# Nanobody mutations against a MoaD/ThiS family protein

Target, a MoaD/ThiS family protein from Ignisphaera aggregans: MKKKICVKLKVLPPFTPNLKTIESMLHLEDGPTLAKLLTKASNQGILEINKLIEGDELKDNIVILINGKTIFDLKQELNDGDRVVIMPLAPGG

Starting nanobody, numbered sequentially along the chain: QVQLQESGGGLVQAGGSLRLSCAASGNTNYIVAMGWYRQAPGKERELVASIWGYRRTDYADSVKGRFTISRDNAKNTVYLQMNSLKPEDTAVYYCAAEVLDIPEDYTYPPRAVVYWGQGTQVTVSS

Here is the predicted structure of the unmutated complex.
Amino acid sequence: MKKKICVKLKVLPPFTPNLKTIESMLHLEDGPTLAKLLTKASNQGILEINKLIEGDELKDNIVILINGKTIFDLKQELNDGDRVVIMPLAPGG
Amino acid sequence: QVQLQESGGGLVQAGGSLRLSCAASGNTNYIVAMGWYRQAPGKERELVASIWGYRRTDYADSVKGRFTISRDNAKNTVYLQMNSLKPEDTAVYYCAAEVLDIPEDYTYPPRAVVYWGQGTQVTVSS
């Protein structure tokens, strides 16, 4: 079954191309992961993926929340209606 | 708020092993890092090991190869496996958690606030 899911994405500066917050709804197919979401968002000009990923891992200066919980794994599976927020982590004191 | 409870400390002979546990409770969804610090009498508190998320680890040079930090994805619990213990490892061991302070409207970038456990004594005899 090729089921599409809908994910609500909010991306804060500096990860957006225009340095403004972007909110969008994205549709994903078959086995969607956080990595697939990020790739699709980048292809649509919503975020700059090179600012988020180094090699195969998320960079240390970002926070990704899925439904209000911090997520660290690019292989994290997504569900229909998930809310994803991508934001910078302030430099530690 | 997050509360941390350490367990697993005690008295052990040199060369022995101990496993410390630290259970986090409260608003644990915003924990980005957990770690272990130690403080020997008359010394400053020092980092022993930390884990960012569930996989990215860092260790003090003095414990590399002997200590292993890990975190259970299903539990909000971090562990410190301490092998080949030396008398110099004698200290109070403190669990720490870095927890995001996220504004309701995302009006500023979140920053991490550190929470501390009450500590557990590890004593390594000769």

All structures and binding outcomes here were computed, and none was measured.

## N29Y, G53H, R111S

In CDR1, N29 lay against target K69 and hydrogen-bonded to target T70 through its backbone. G53 in CDR2 grazed target F72, and R111 in CDR3 grazed target L89 and A90. The binding prediction for this variant was weaker than for the starting design, which remained the incumbent. The model could not place it confidently, so no contacts explained the loss.

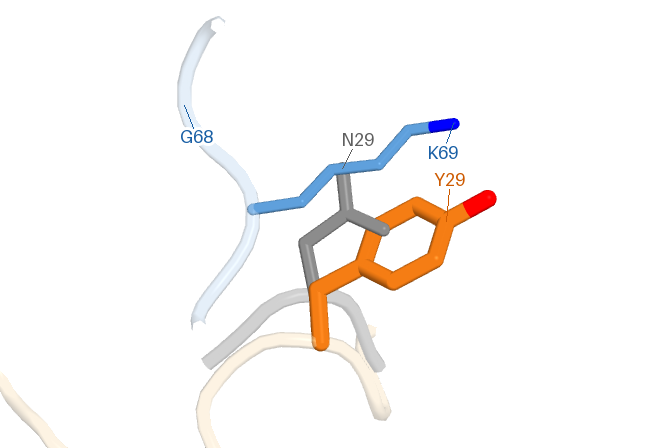
N29Y near target G68 and K69, with the old side chain gray, the new one orange and target residues blue. Each close-up shows one of several predicted models, with close polar atoms joined by dashes; the discussion ignores those that don't recur across predictions.

## Y30L, V32I, Y108R

In CDR1, Y30 rested on target L65 and V32 on target F72, while Y108 in CDR3 had no stable contact. With these mutations, predicted binding improved, and all three were kept.

I32 reached target T70 and L89 as well as F72, whereas L30 only brushed the target and R108 stayed free. Binder R56 lost its salt bridge to target E57. Isoleucine's extra carbon plausibly filled a hydrophobic gap, though its effect was not isolated.

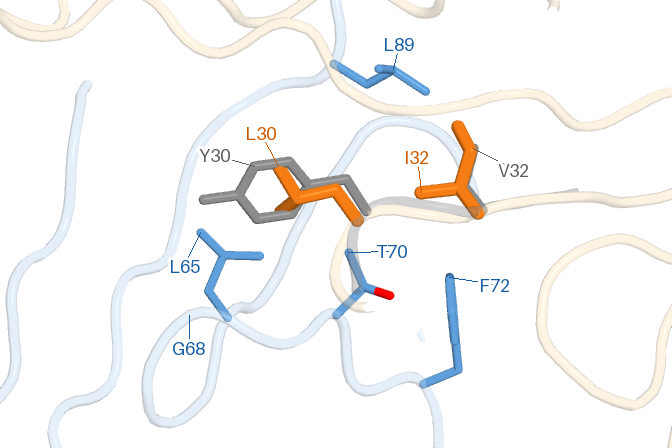
V32I and Y30L with target L65, G68, T70, F72 and L89.

## D105G

D105 in CDR3 had no lasting contact with the target. Carrying glycine there, the nanobody was predicted to bind more tightly, and it became the incumbent.

G105 made no contact either, and binder Y106 and P109 actually lost some packing. The contacts did not explain the gain; greater backbone freedom or removal of a charge may have helped.

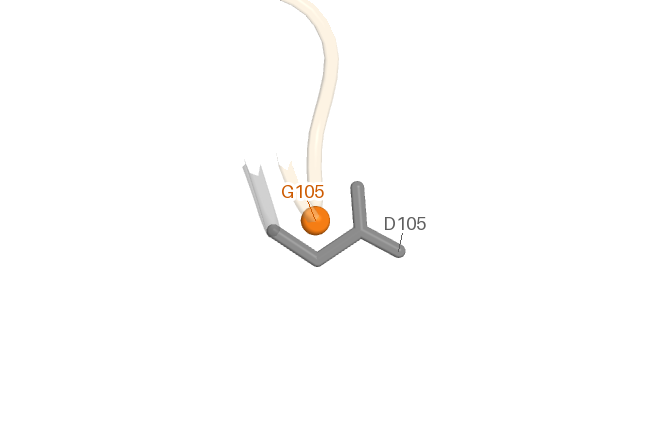
D105G, with no target residue close enough to draw.

## W52Y, A112P

W52 in CDR2 lay against target L89, which A112 in CDR3 touched lightly. The pair was a predicted gain for binding and was carried forward.

Y52 settled on target F72, and P112 on target G92. Binder Y106 regained target K10, and binder P109 regained target P88. A smaller aromatic may have fitted better beside target F72, or proline may have stiffened CDR3; this variant could not separate the two.

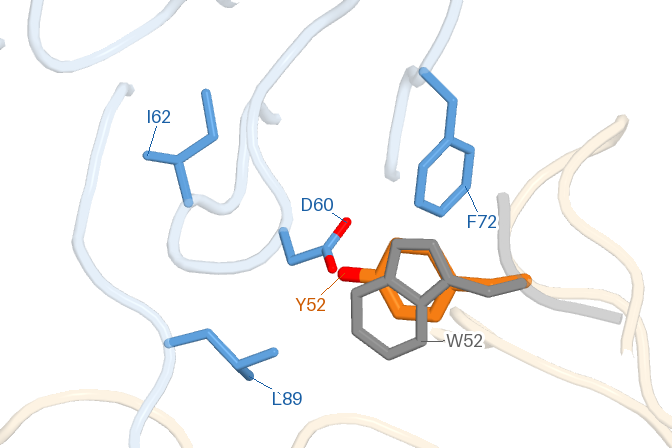
W52Y with target D60, I62, F72 and L89.

## L30Y, I102L, V114T

L30 skimmed target L65, G68 and T70. In CDR3, I102 rested on target M87, and V114 made no stable contact. The computed binding call was weaker than the incumbent's, and the mutations were dropped.

Y30 returned to target L65, L102 kept target M87, and T114 stayed free. Binder Y106 lost target L12, but contacts appeared elsewhere, leaving no clear structural cause.

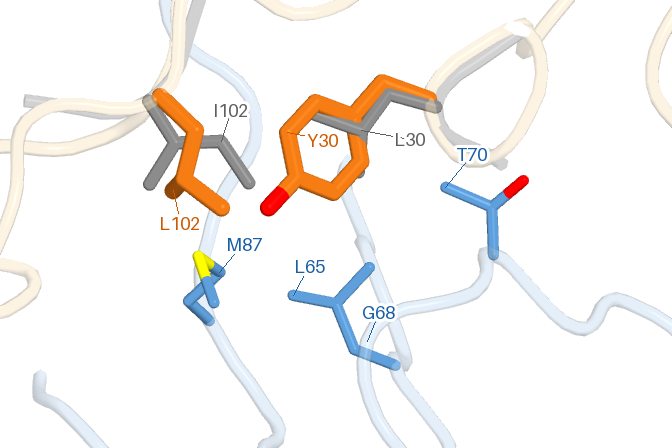
L30Y and I102L with target L65, G68, T70 and M87.

## P103D

P103 in CDR3 did not engage the target steadily. With aspartate in its place, modelled binding improved, giving a new incumbent.

D103 also stayed free, but its neighbours shifted. The backbone of binder G105 hydrogen-bonded to target K10, binder Y106 traded target K10 and L12 for L65, and binder P110 reached target V63. Removing proline's constraint probably let the loop sit better on the target's strands.

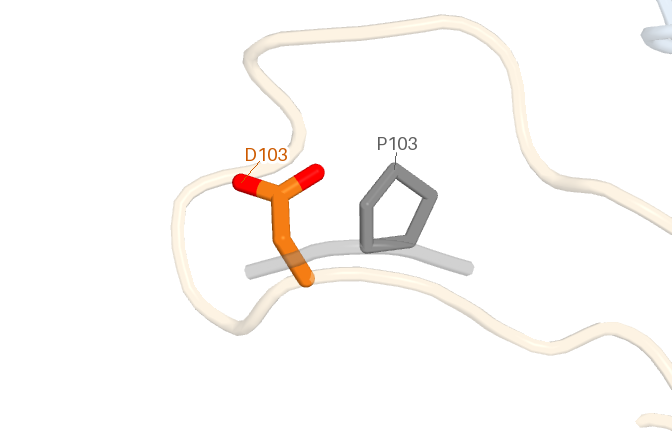
P103D, with no target residue within drawing range.

## Y52F, T107V, P110E

Y52 lay on target F72, and T107 in CDR3 grazed target L12. P110 packed against target V63 and M87 and shared a backbone hydrogen bond with target A90. This variant was predicted to bind far more loosely and was discarded.

F52 and V107 both found hydrophobic partners, but E110 lost the packing and the hydrogen bond, and binder P109 and P112 lost contacts too. A charge at this nonpolar site was the likeliest cause, though it was not tested alone.

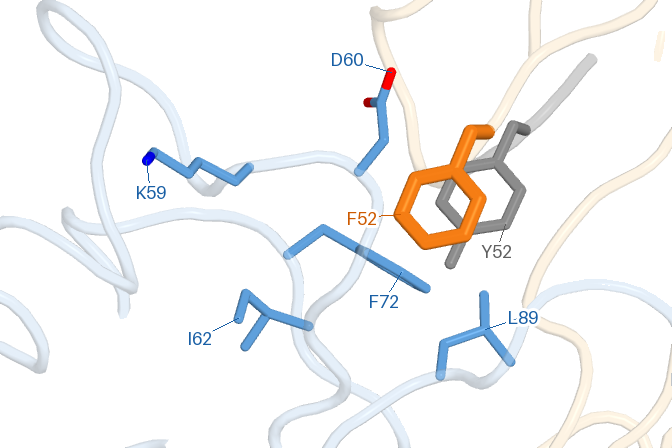
Y52F with target K59, D60, I62, F72 and L89.

## I32V, P112S

I32 touched target T70, F72 and L89, and P112 touched target L89 and G92. Shrinking both was a large predicted loss for binding, so the incumbent stood.

V32 no longer reached target L89, and S112 only brushed it. Uncovering that leucine from both sides may have caused the drop.

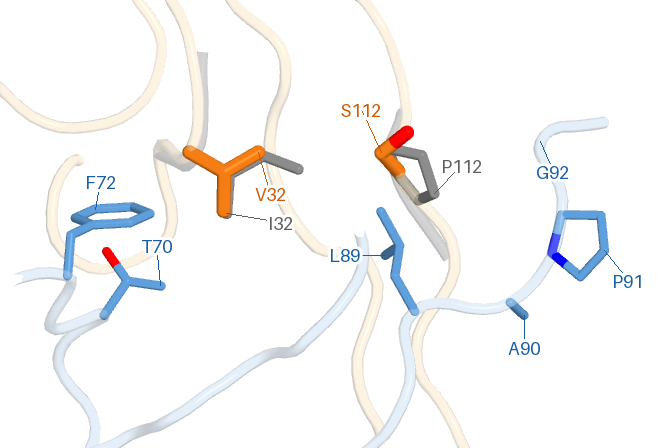
I32V and P112S with target T70, F72 and L89 through G92.

## N29F, Y106F, P112A

N29 held target K69 and T70, Y106 spread across target L65, R83, V85 and M87, and P112 met target L89 and G92. The binding prediction came out far below the incumbent's, and nothing was kept.

F29 preserved the old contacts, while A112 barely reached the target. F106 retained target V85 and M87 but exchanged L65 and R83 for K10. Tyrosine's hydroxyl may have helped orient the ring, although the other mutations confounded that reading.

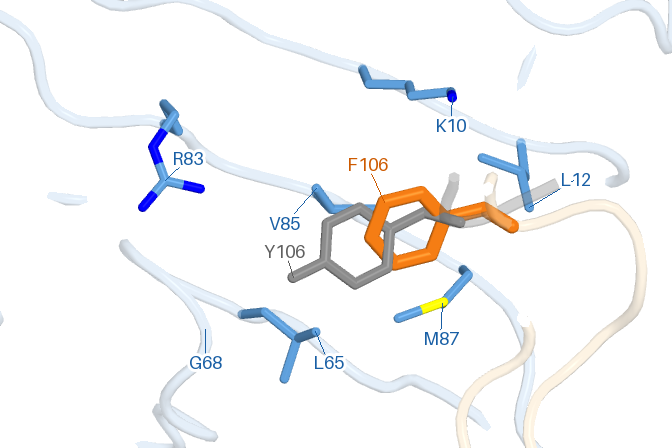
Y106F with target K10, L12, L65, G68, R83, V85 and M87.

## Y106T

Y106 covered the target's strand residues L65, R83, V85 and M87. With threonine as the only change, predicted binding weakened sharply, and tyrosine was retained.

T106 made a backbone hydrogen bond to target K10 but packed only on target M87. A short polar side chain apparently could not replace a ring spanning this largely hydrophobic surface.

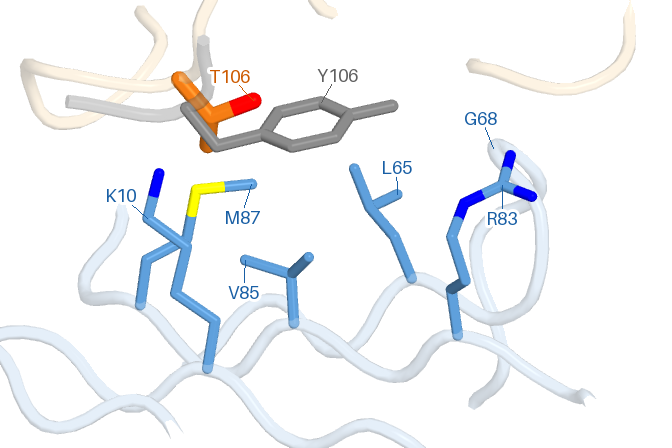
Y106T with target K10, L65, G68, R83, V85 and M87.

## Y54F, R56H, I102W

In CDR2, Y54 leaned on target F72 and R56 formed a salt bridge with target D60; I102 lay on target M87. The resulting nanobody was expected to bind much more loosely and was rejected.

F54 lost contact, and H56 replaced the salt bridge with a hydrogen bond to target E57. W102 reached target L65 as well as M87, while binder Y106 lost target L65 and V85, and binder G105 lost its hydrogen bond. Both crowding by tryptophan and the missing charge pair were plausible causes.

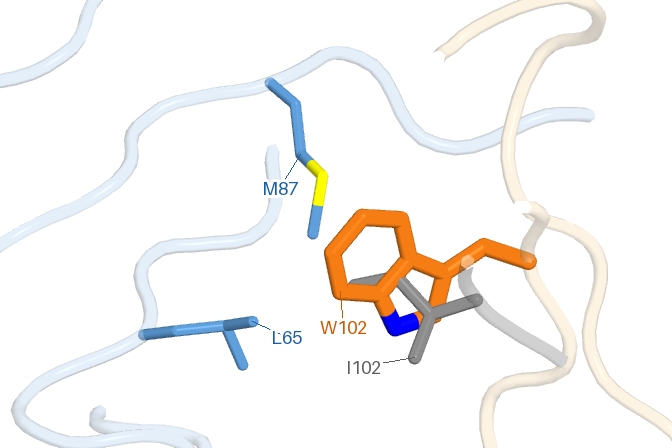
I102W with target L65 and M87.

## P112A

P112 sat against target L89 and G92. Alanine there was binding-neutral in the prediction, so the incumbent kept proline.

A112 only skimmed target L89 and G93, suggesting that proline's packing added little. By inference, W52Y had probably driven the gain it shared with A112P, and N29F or Y106F the loss they shared with P112A.

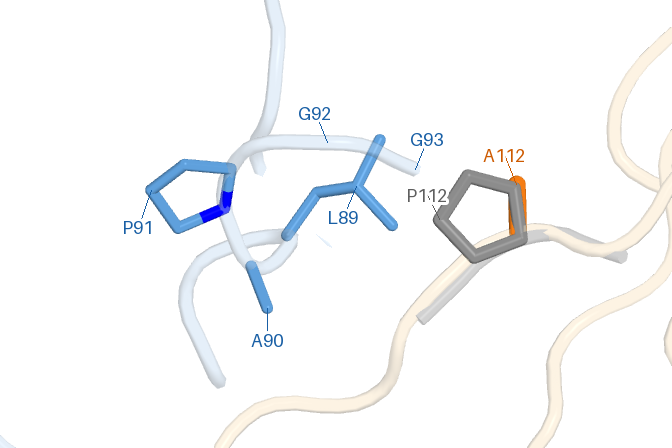
P112A with target L89 through G93.

## L100S

L100 in CDR3 packed against target V63. The modelled call for serine was weaker binding, and leucine stayed.

S100 scarcely touched target V63 and L89. Binder I31 lost its backbone hydrogen bond to target T70, binder I32 lost target F72, and binder I102 moved from target M87 to L65. Leucine's hydrophobic bulk seemed to support both CDR1 and CDR3.

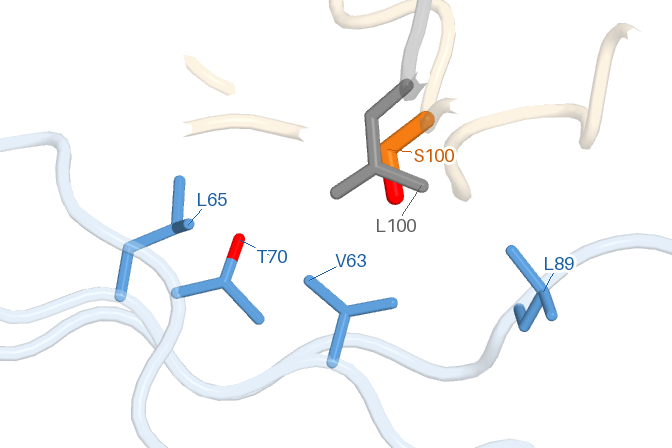
L100S with target V63, L65, T70 and L89.

## Y54L

Y54 rested on target F72. With leucine substituted, predicted binding held steady, and the incumbent was unchanged.

L54 made only glancing contact with target F72. The ring at this position therefore appeared dispensable, perhaps because binder I32 and Y52 already covered that phenylalanine.

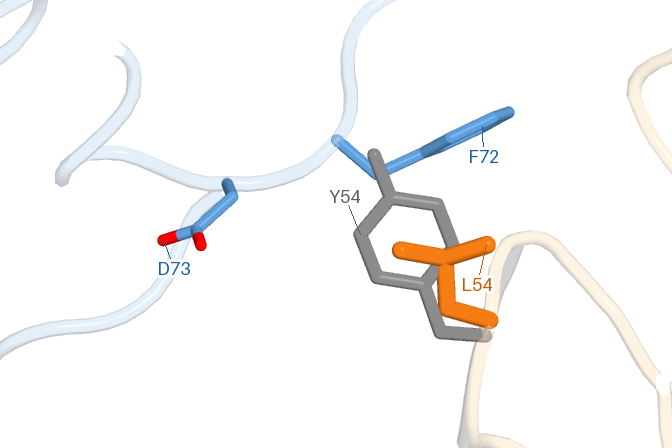
Y54L with target F72 and D73.

## L100K, Y106E, P109T

Within CDR3, L100 met target V63, Y106 covered target L65, R83, V85 and M87, and P109 lay on target P88 and A90. This variant was predicted to bind far more loosely than the incumbent and was set aside.

No reliable pose emerged, so new contacts could not be read. Placing charges at two largely hydrophobic contacts was a reasonable suspect, consistent with the polar replacements at binder positions 100 and 106.

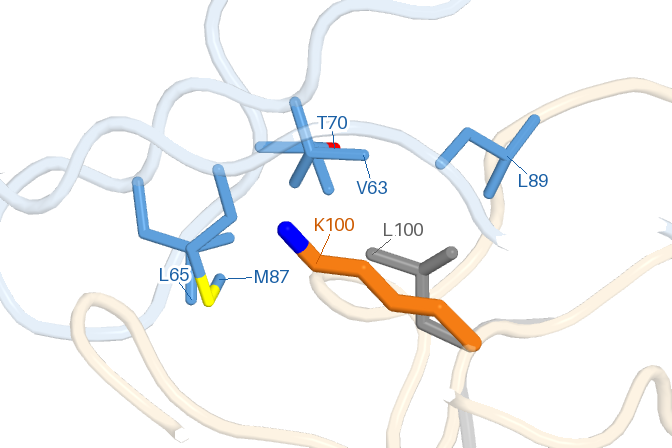
L100K, laid onto the incumbent's pose, with target V63, L65, T70, M87 and L89.

## P110F

P110 nestled against target V63 and M87, its backbone hydrogen-bonded to target A90. Phenylalanine was a large computed loss for binding and was not adopted.

F110 kept target M87 and the hydrogen bond but lost target V63. Hydrophobicity alone was evidently insufficient; the site probably needed proline's compact shape or constrained backbone.

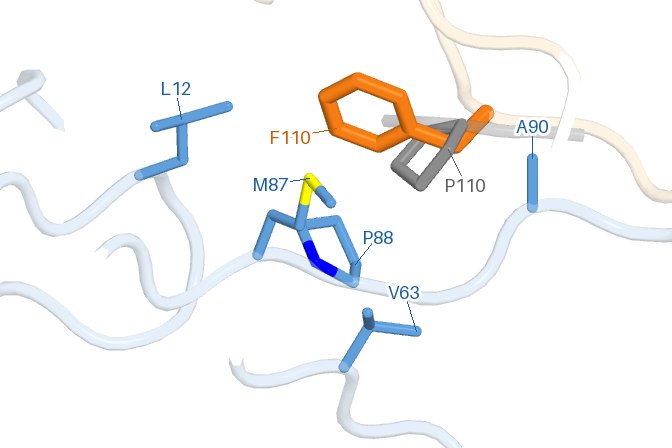
P110F with target L12, V63, M87, P88 and A90.

## L30F, G53V, R56T

L30 brushed target L65, G68 and T70, G53 grazed target F72, and R56 paired with target D60. Predicted binding fell far below that of the incumbent, which stayed in place.

F30 gained nothing, V53 pressed on target F72, and T56 lost the salt bridge. Binder N29 lost its hold on target K69 and T70. Added bulk may have displaced CDR1, but the lost charge pair could equally have contributed.

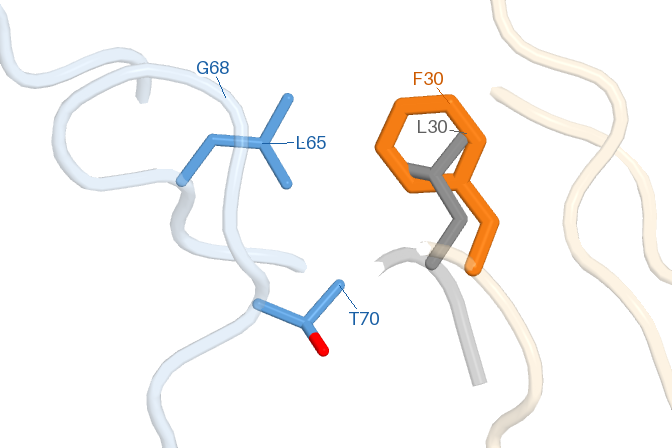
L30F with target L65, G68 and T70.

## Y106W, P110K

Y106 spanned target L65, R83, V85 and M87, while P110 held target V63, M87 and A90. With both replaced, modelled binding weakened greatly, and the variant was dropped.

W106 remained well packed but swapped target M87 for G68. K110 lost its packing and backbone hydrogen bond, and binder P109 slipped off target A90. Losing proline probably mattered, as in the other position 110 variants, though tryptophan's share remained unknown.

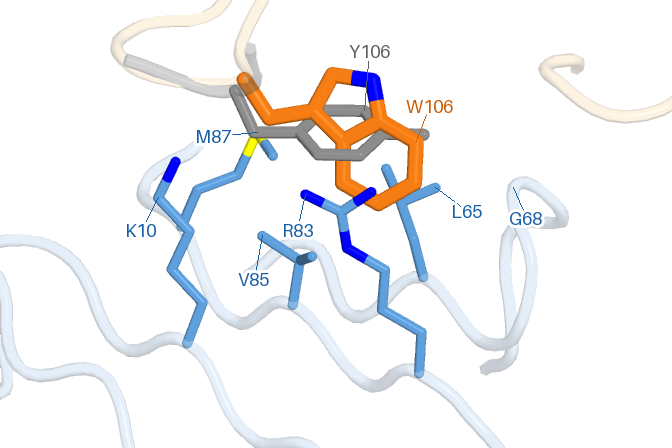
Y106W with target K10, L65, G68, R83, V85 and M87.

## The resulting design

The best design carried Y30L, V32I, W52Y, P103D, D105G, Y108R and A112P. It had a confidently modelled interface and was predicted to bind far better than the start.

Its sequence: QVQLQESGGGLVQAGGSLRLSCAASGNTNLIIAMGWYRQAPGKERELVASIYGYRRTDYADSVKGRFTISRDNAKNTVYLQMNSLKPEDTAVYYCAAEVLDIDEGYTRPPRPVVYWGQGTQVTVSS

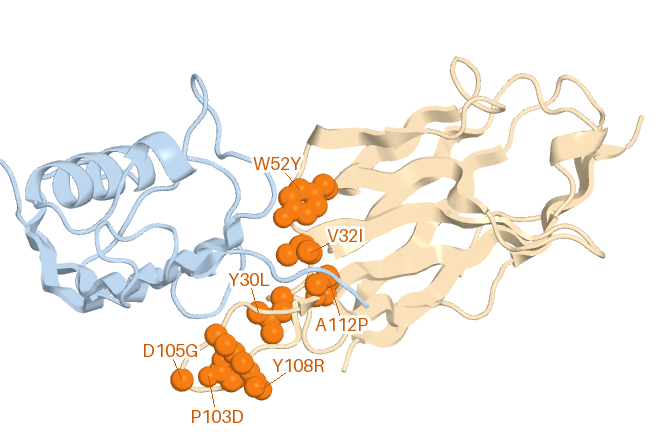
The final complex, with the target pale blue, the binder pale orange and side chains differing from the start as orange spheres.

## What the predictions favored for this target

The predictions favored hydrophobic cover over target V63, L65, V85 and M87. Single mutations gave the firmest support to binder Y106, a broad ring; P110, compact and rigid; and L100, a bulky aliphatic. Glycine at binder position 105 and aspartate at 103 each helped, probably indirectly through the shape of CDR3.

Evidence from combined mutations favored binder I32 and Y52 around target F72, and R56 opposite target D60. The best model also retained backbone hydrogen bonds to target K10, T70 and A90. Binder positions 54 and 112 tolerated leucine and alanine, respectively.

The predictions argued against small polar or charged side chains at binder positions 100 and 106, and against every tested replacement of P110. Aromatics at binder positions 29 and 30, tryptophan at 102 and enlargement of G53 also warranted caution, although none was tested alone.